Engineer: The target is 3-methyl-2-oxobutanoate hydroxymethyltransferase from Chitinophaga, or possibly one domain of it: MIKYFLPAIITLLLTFSPSLKAQQTTADSIKAVINQLFKGMKEKDSTLVSACFSSGAIMQTVASRKDGMNVVRSGSVREFLIAVAADHPEVYDERIRFDGIHIDGDLASVWTPYEFYIGERFWHCGANSFQLARLNGLWKIIYLVDSRHPGPCR

The starting design is this minibinder: NKLKAYNIFFKFKDEKYIYQIILDKKEKKASVLFQNPLQDVDEEEFEELKKDIKEKKKKGELKLPSDLNFKDYKFAPSLSPNDQELIKLLVQ

Structure prediction before any mutation:
Amino acid sequence: MIKYFLPAIITLLLTFSPSLKAQQTTADSIKAVINQLFKGMKEKDSTLVSACFSSGAIMQTVASRKDGMNVVRSGSVREFLIAVAADHPEVYDERIRFDGIHIDGDLASVWTPYEFYIGERFWHCGANSFQLARLNGLWKIIYLVDSRHPGPCR
Amino acid sequence: NKLKAYNIFFKFKDEKYIYQIILDKKEKKASVLFQNPLQDVDEEEFEELKKDIKEKKKKGELKLPSDLNFKDYKFAPSLSPNDQELIKLLVQ
Repeated sequence: MIKYFLPAIITLLLTFSPSLKAQQTTADSIKAVINQLFKGMKEKDSTLVSACFSSGAIMQTVASRKDGMNVVRSGSVREFLIAVAADHPEVYDERIRFDGIHIDGDLASVWTPYEFYIGERFWHCGANSFQLARLNGLWKIIYLVDSRHPGPCR
Repeated sequence: NKLKAYNIFFKFKDEKYIYQIILDKKEKKASVLFQNPLQDVDEEEFEELKKDIKEKKKKGELKLPSDLNFKDYKFAPSLSPNDQELIKLLVQ
């Protein structure tokens, strides 16, 4: 009788996994990448920022010329990393909200309204439009375009 | 490779601008952040900008970094003639 119960108890203990339901959602993983970007900017950590981007990621800004024409200006991730890591006295502080997250398999689109501060000085606001891909199991920014305006902020 | 960035804040025609100068101390090169909107001004507007900056410097209304030193630096190849002239004006 004890021999039968001992195997059953061991089997029962092995089937009661202590695995808790603390499981990060796909959306939380995507938010973590975007939050890491702005943490790295604030901390002057270009390694942390670089890790958020795919190889060949595109950065752009929608801007207005003085003649009222809208243009798209392209930047480079490399130059952005230089600006982040350079010895500058001011803290670059971009404060965001997650206004929309859309996921289809290994593709995600994220909309973040933002306010940009240089130190304690409000500079401008706008919105970021992120495209991310899951590459080798990791979410990476493949495209980022922003808008900029003096306010009021949304 | 240590880079020094200088942020120069000013107003021109009731708009706020940030002009970022990046000095690469190892390579002895000066550049600007590519997102500087002043790269798109025409010749007439650029002459007005230069006059405005000169006037503000004379009045002490332009906050300039005291440690910005351009001696022995070369301009990065991508730096426009207008940006080169503006950097020279700012660091006098």

Where does it sit?

Analyst: Its first strand hydrogen-bonds to the backbone of the target's loop residue D87. Its first two strands together cover the target's I82, Y92, I118 and W123, while salt bridges reach the target's K66, R73 and D87. All structures and binding effects here are computed, and none comes from experiment.

Engineer: After K2V, is the binder predicted to bind more or less avidly?

Analyst: Apparently neither; binding looks unchanged. The binder's loop residue K2 rests against the target's D87, whereas valine finds no steady partner. That contact seems dispensable, and the starting design stays.

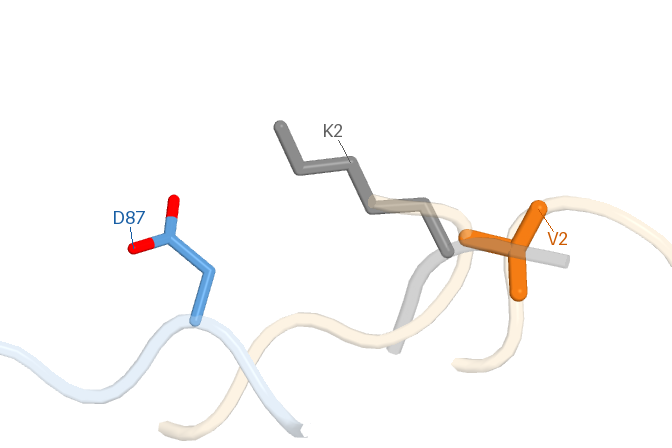
K2V beside the target's D87, with the old side chain gray, the new one orange and target residues blue. These views use one predicted model apiece and draw its polar contacts as dashes; a bond that most other predictions lack is treated as absent in the text.

Engineer: Might the F34T variant be expected to bind more poorly?

Analyst: No; it should bind better, and it becomes the best design so far. Neither side chain at this loop position holds a steady target contact, so the effect may be indirect. The binder's I22 gains packing on the target's A83, and its Q35 gains hydrogen bonds to the target's W123 and H124.

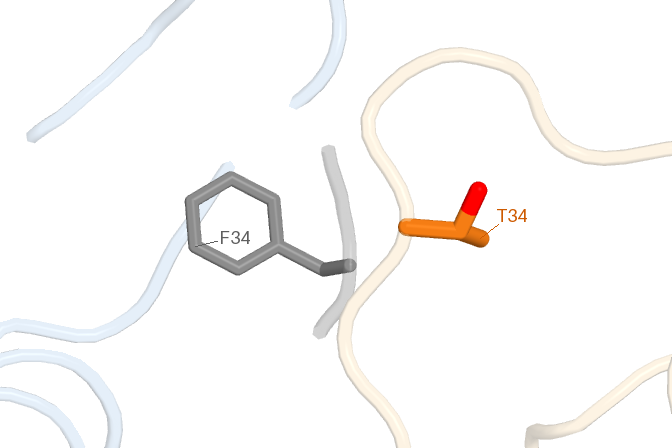
F34T, with the old binder laid onto the new pose and no target residue near enough to draw.

Engineer: If you tried Q20N with L33Q, what outcome would you anticipate?

Analyst: A steep decline in predicted binding, so both are dropped. The binder's Q20, in the second strand, hydrogen-bonds to the target's Y92, and its loop residue L33 grazes the target's A83. The variant cannot be placed reliably. Shortening one side chain or making the other polar could be responsible.

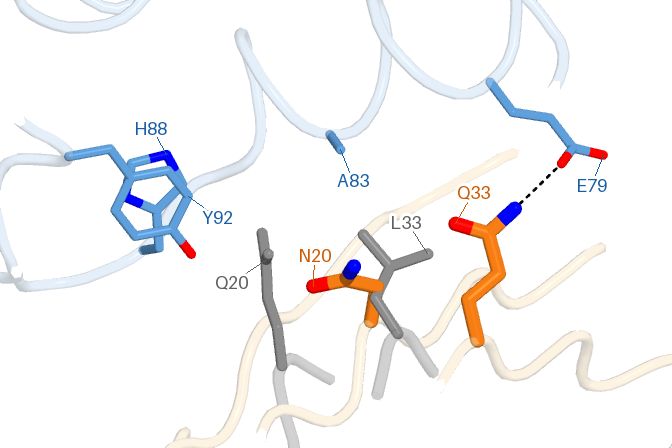
Q20N and L33Q with the target's E79, A83, H88 and Y92.

Engineer: Tell me if N1S with L3Y compromises predicted binding.

Analyst: It doesn't; the pair strengthens it and is kept. At the binder's tip, S1 hydrogen-bonds to the backbone of the target's A85, where asparagine had no lasting contact. Y3 retains leucine's backbone bond to the target's D87 and lays its ring against I82 and A86. Contacts shift elsewhere too, and either mutation could be helping.

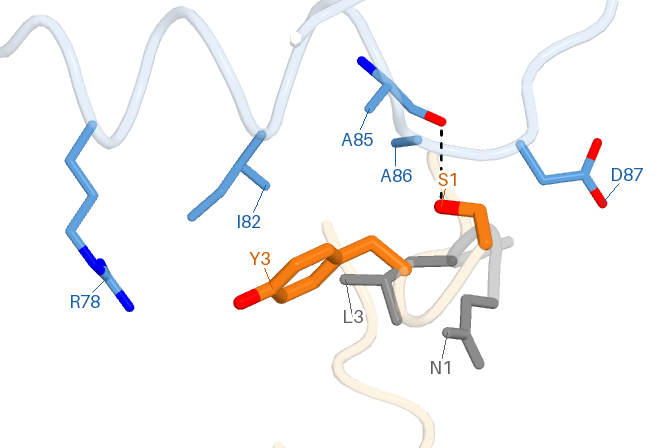
L3Y and N1S with the target's R78, I82, A85, A86 and D87.

Engineer: After Y3L and Q35N, does it bind more or less avidly?

Analyst: Far less avidly, the prediction suggests, and neither is kept. No dependable pose emerges. The pair removes the binder's Y3 ring and shortens its loop residue Q35, which now hydrogen-bonds to the target's T61 and the backbone of R73 and S74. Leucine served at position 3 earlier, so the shorter amide is a suspect, though untested alone.

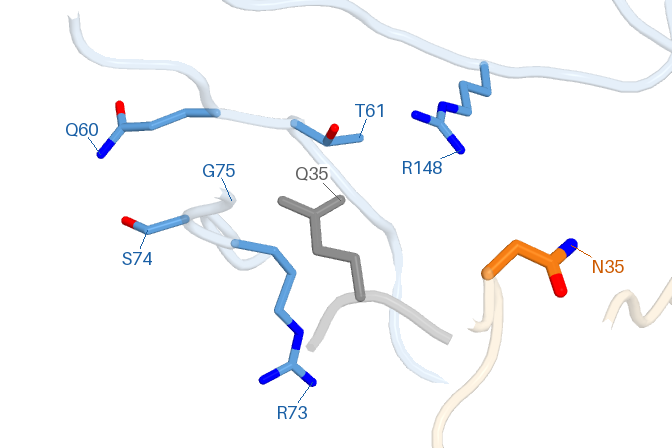
Q35N laid onto the earlier design's pose, with the target's T61, R73, S74 and G75.

Engineer: Might A5I with Q20R be expected to bind more poorly?

Analyst: Yes, much poorer binding is expected, so both are discarded. The binder's A5 pairs backbone to backbone with the target's D87, and its Q20 bonds to the target's Y92. Branching at the first position or a long, charged side chain at the second might crowd the interface, but the variant's pose is too uncertain to tell.

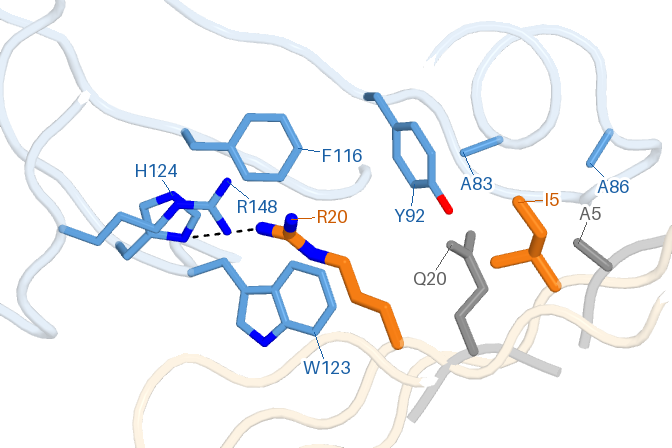
Q20R and A5I with the target's A83, A86, Y92 and W123.

Engineer: If you tried Y17E, what would you anticipate?

Analyst: A large drop in predicted binding, so tyrosine stays. The binder's Y17 only brushes the target's W123, which hardly explains why the variant has no convincing pose. Perhaps the ring supports the binder's own second strand.

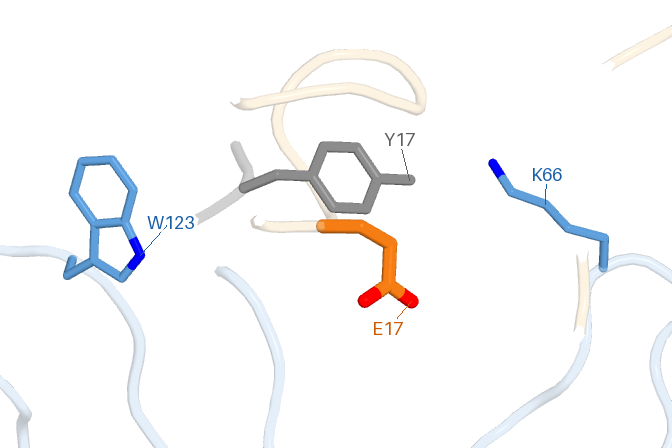
Y17E laid onto the earlier design's pose, with the target's K66 and W123.

Engineer: Tell me if K16R compromises binding.

Analyst: No, predicted binding is intact but no better, so lysine stays. In the binder's second strand, both residues hydrogen-bond to the backbone of the target's F122 and W123 and lie against W123. Either long, positive side chain seems to suit the job.

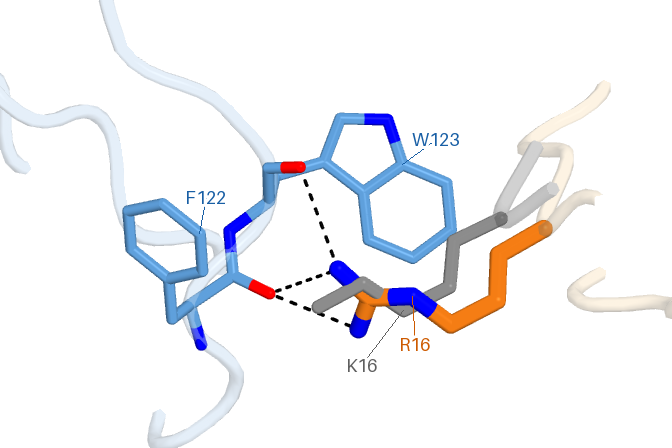
K16R with the target's F122 and W123.

Engineer: After Y3E, does it bind more or less avidly?

Analyst: Much less avidly, by prediction, and the mutation is set aside. The binder's Y3 covers the target's nonpolar I82 and A86, while the glutamate variant settles into no trustworthy pose. A carboxylate probably suits that patch poorly, especially near the target's acidic D87.

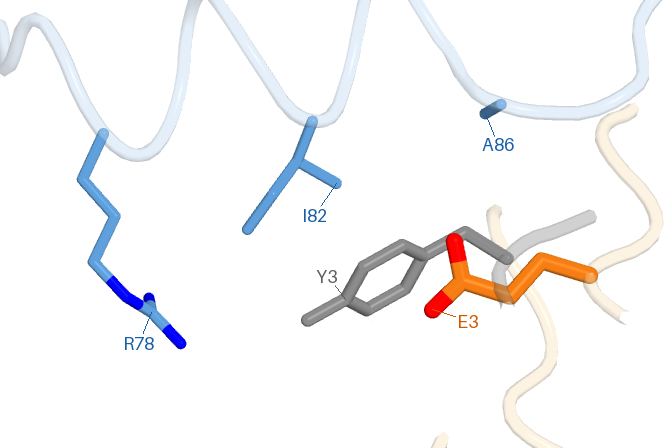
Y3E laid onto the earlier design's pose, with the target's R78, I82 and A86.

Engineer: Might Y3I with K16E be expected to bind more poorly?

Analyst: Yes, far more poorly, so neither carries forward. The pose becomes unreliable. The binder gives up its ring over the target's I82 and A86, along with the amine that bonds to the backbone of the target's F122 and W123. Glutamate cannot donate such bonds, but either loss might suffice.

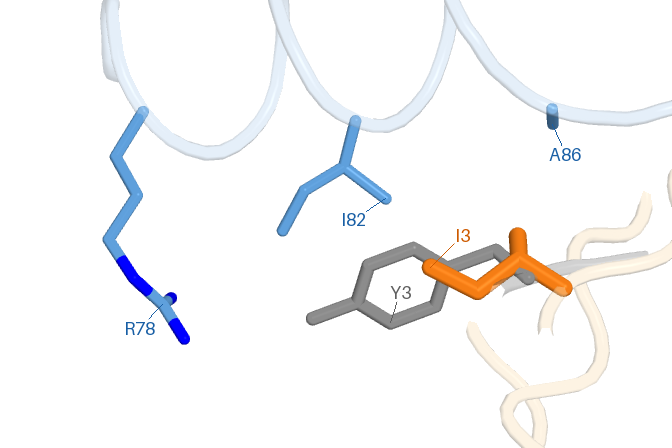
Y3I with the target's R78, I82 and A86.

Engineer: If you tried I22F, what would you anticipate?

Analyst: A sharp decline in modelled binding, so isoleucine remains. The binder's I22, in the second strand, lightly touches the target's I82. With phenylalanine there is no credible pose, possibly because the ring needs more room than the target's helix leaves.

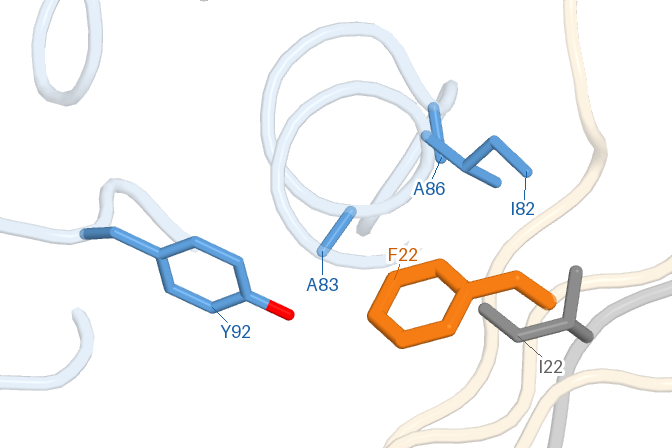
I22F with the target's I82, A83, A86 and Y92.

Engineer: Tell me if F9Y with D40Q compromises binding.

Analyst: Yes, predicted binding is badly compromised, and both are dropped. The binder's Y9 packs on the target's E90, I118 and W123 just as F9 does. In a binder loop, Q40 trades aspartate's salt bridge with the target's R73 for contacts with R65 and V71. The binder's N7 also lets go of the target's E90. Either the lost charge or the added hydroxyl could be at fault.

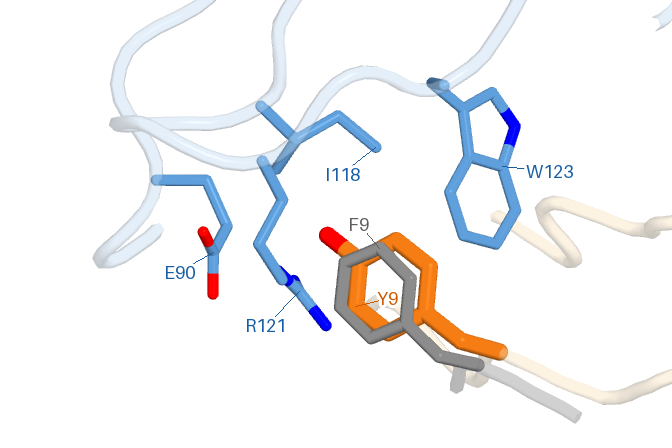
F9Y with the target's E90, I118, R121 and W123.

Engineer: After T34F and L90F, does it bind more or less avidly?

Analyst: Less avidly, the model suggests, so neither is kept. By now the binder's T34 hydrogen-bonds to the target's E79. Phenylalanine loses that link, and the binder's Q35 slips off the target's S74 and G75. Position 90, in the binder's second helix, has no steady target contact either way. The result fits the earlier gain from threonine, although L90F may contribute.

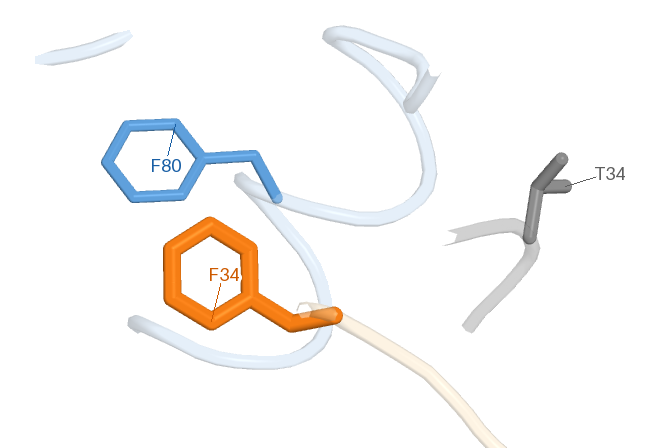
T34F near the target's F80, with the old binder laid onto the new pose.

Engineer: Might the K4Y variant be expected to bind more poorly?

Analyst: No; it should bind better, and it becomes the best design so far. The binder's K4, in the first strand, packs on the target's D87 and forms a salt bridge with it. Tyrosine keeps the packing, while the binder's K25 takes over the bridge. The aspartate thus plausibly gains a broader cover without losing a positive partner.

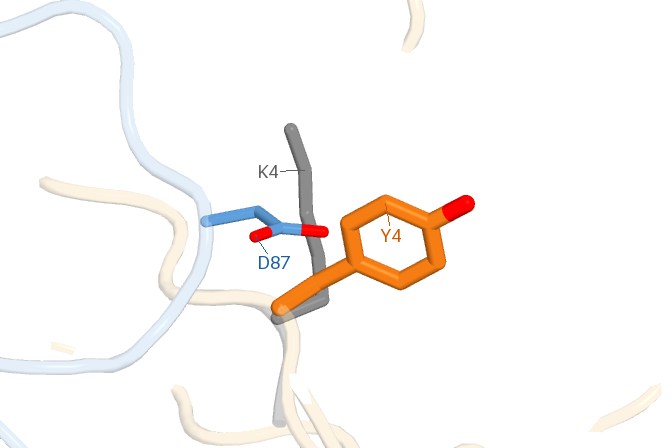
K4Y with the target's D87.

Engineer: If you tried S1E with A5Y, what would you anticipate?

Analyst: A severe fall in predicted binding, so both are left behind. The binder's S1 bonds to the backbone of the target's A85, and its A5 to that of D87, but the variant has no clear pose. Tyrosine may be too bulky for so close an approach, or glutamate may be a poor substitute for the serine.

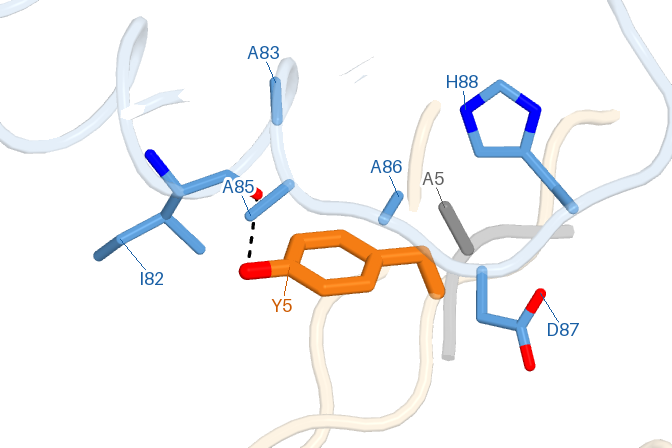
A5Y with the target's I82, A83, A86, D87 and H88.

Engineer: Tell me if Y3I alone compromises binding.

Analyst: Yes, predicted binding suffers greatly, and tyrosine stays. Even with the binder's K16 intact, no reliable pose remains. Being nonpolar is apparently not enough over the target's I82 and A86. Isoleucine branches next to the backbone, unlike tyrosine or the original leucine, and may fit badly there.

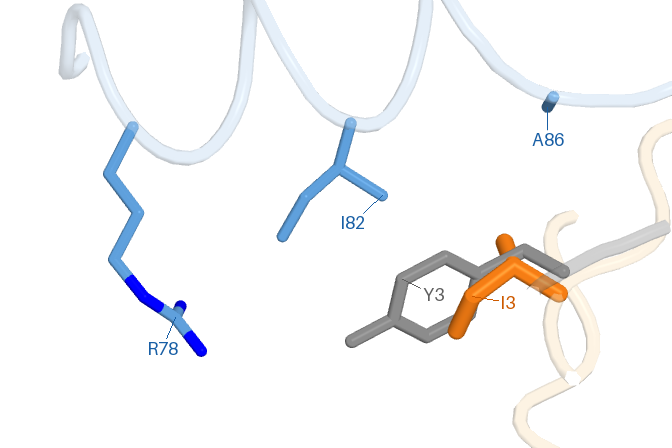
Y3I with the target's R78, I82 and A86.

Engineer: After I18L and Q20M, does it bind more or less avidly?

Analyst: More avidly, in the prediction, and both carry forward. In the binder's second strand, L18 packs on the target's W123 as isoleucine did. M20 gives up the hydrogen bond to the target's Y92 and packs on A83, while the binder's A5 regains the target's H88. That bond is therefore not essential. A flexible, nonpolar side chain may suit the spot, though the two mutations cannot be separated.

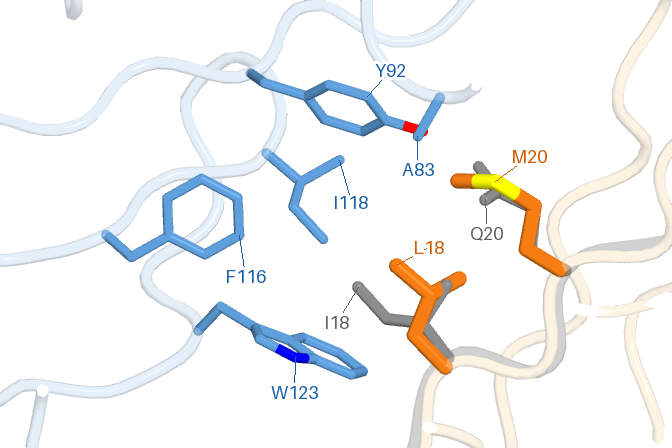
I18L and Q20M with the target's A83, Y92, F116, I118 and W123.

Engineer: Might the L33N variant be expected to bind more poorly?

Analyst: Yes, poorer binding is expected, so leucine stays. The binder's L33 now lies against the target's E79, whereas asparagine only skims A83. The binder's T34 gains packing on E79 but loses its backbone bond to it, and the binder's I22 leaves the target's I82. Leucine probably helps seat this loop on the target's helix.

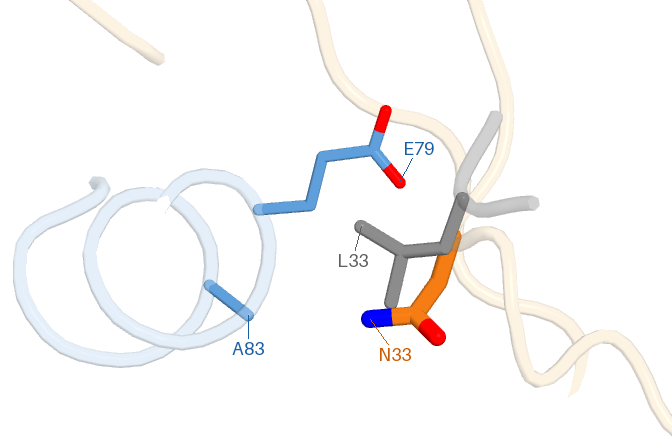
L33N with the target's E79 and A83.

Engineer: Which design comes out best overall?

Analyst: The one with N1S, L3Y, K4Y, I18L, Q20M and F34T. It is predicted to bind far better than the start, with a confidently modelled interface.

Its sequence is: SKYYAYNIFFKFKDEKYLYMIILDKKEKKASVLTQNPLQDVDEEEFEELKKDIKEKKKKGELKLPSDLNFKDYKFAPSLSPNDQELIKLLVQ

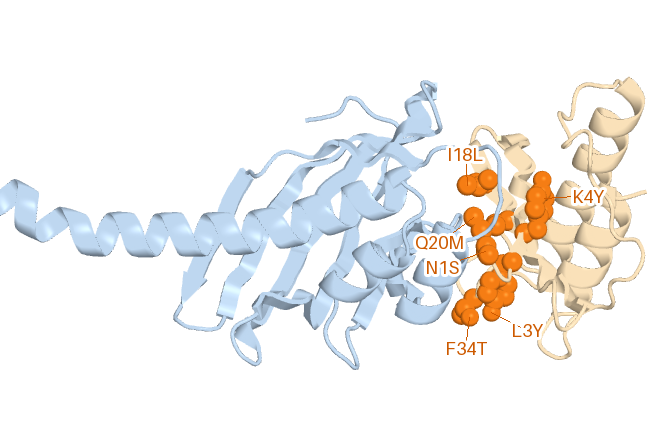
The final complex, with the target pale blue, the binder pale orange and side chains that differ from the start as orange spheres.

Engineer: So what does this target want from a binder?

Analyst: The predictions favor a strand paired with the backbone of the target's D87 through binder positions 3 and 5, with tyrosines at 3 and 4 and alanine retained at 5. They favor nonpolar cover for the target's I82, A83, I118 and W123, supplied by the binder's Y3, F9, L18, M20 and I22, and lysine or arginine at 16 to reach the backbone around W123. In the binder's loop, L33 and T34 hold the target's E79, and Q35 grips R73 to G75. The binder's D40, E45 and K25 supply opposite charges for the target's R73, K66 and D87.

They disfavor glutamate or isoleucine at binder position 3, glutamate at 17, phenylalanine at 22 or 34, and asparagine at 33. Bulk at 5, asparagine or arginine at 20, a shorter side chain at 35 and loss of charge at 40 also look risky, though each appears only alongside another mutation.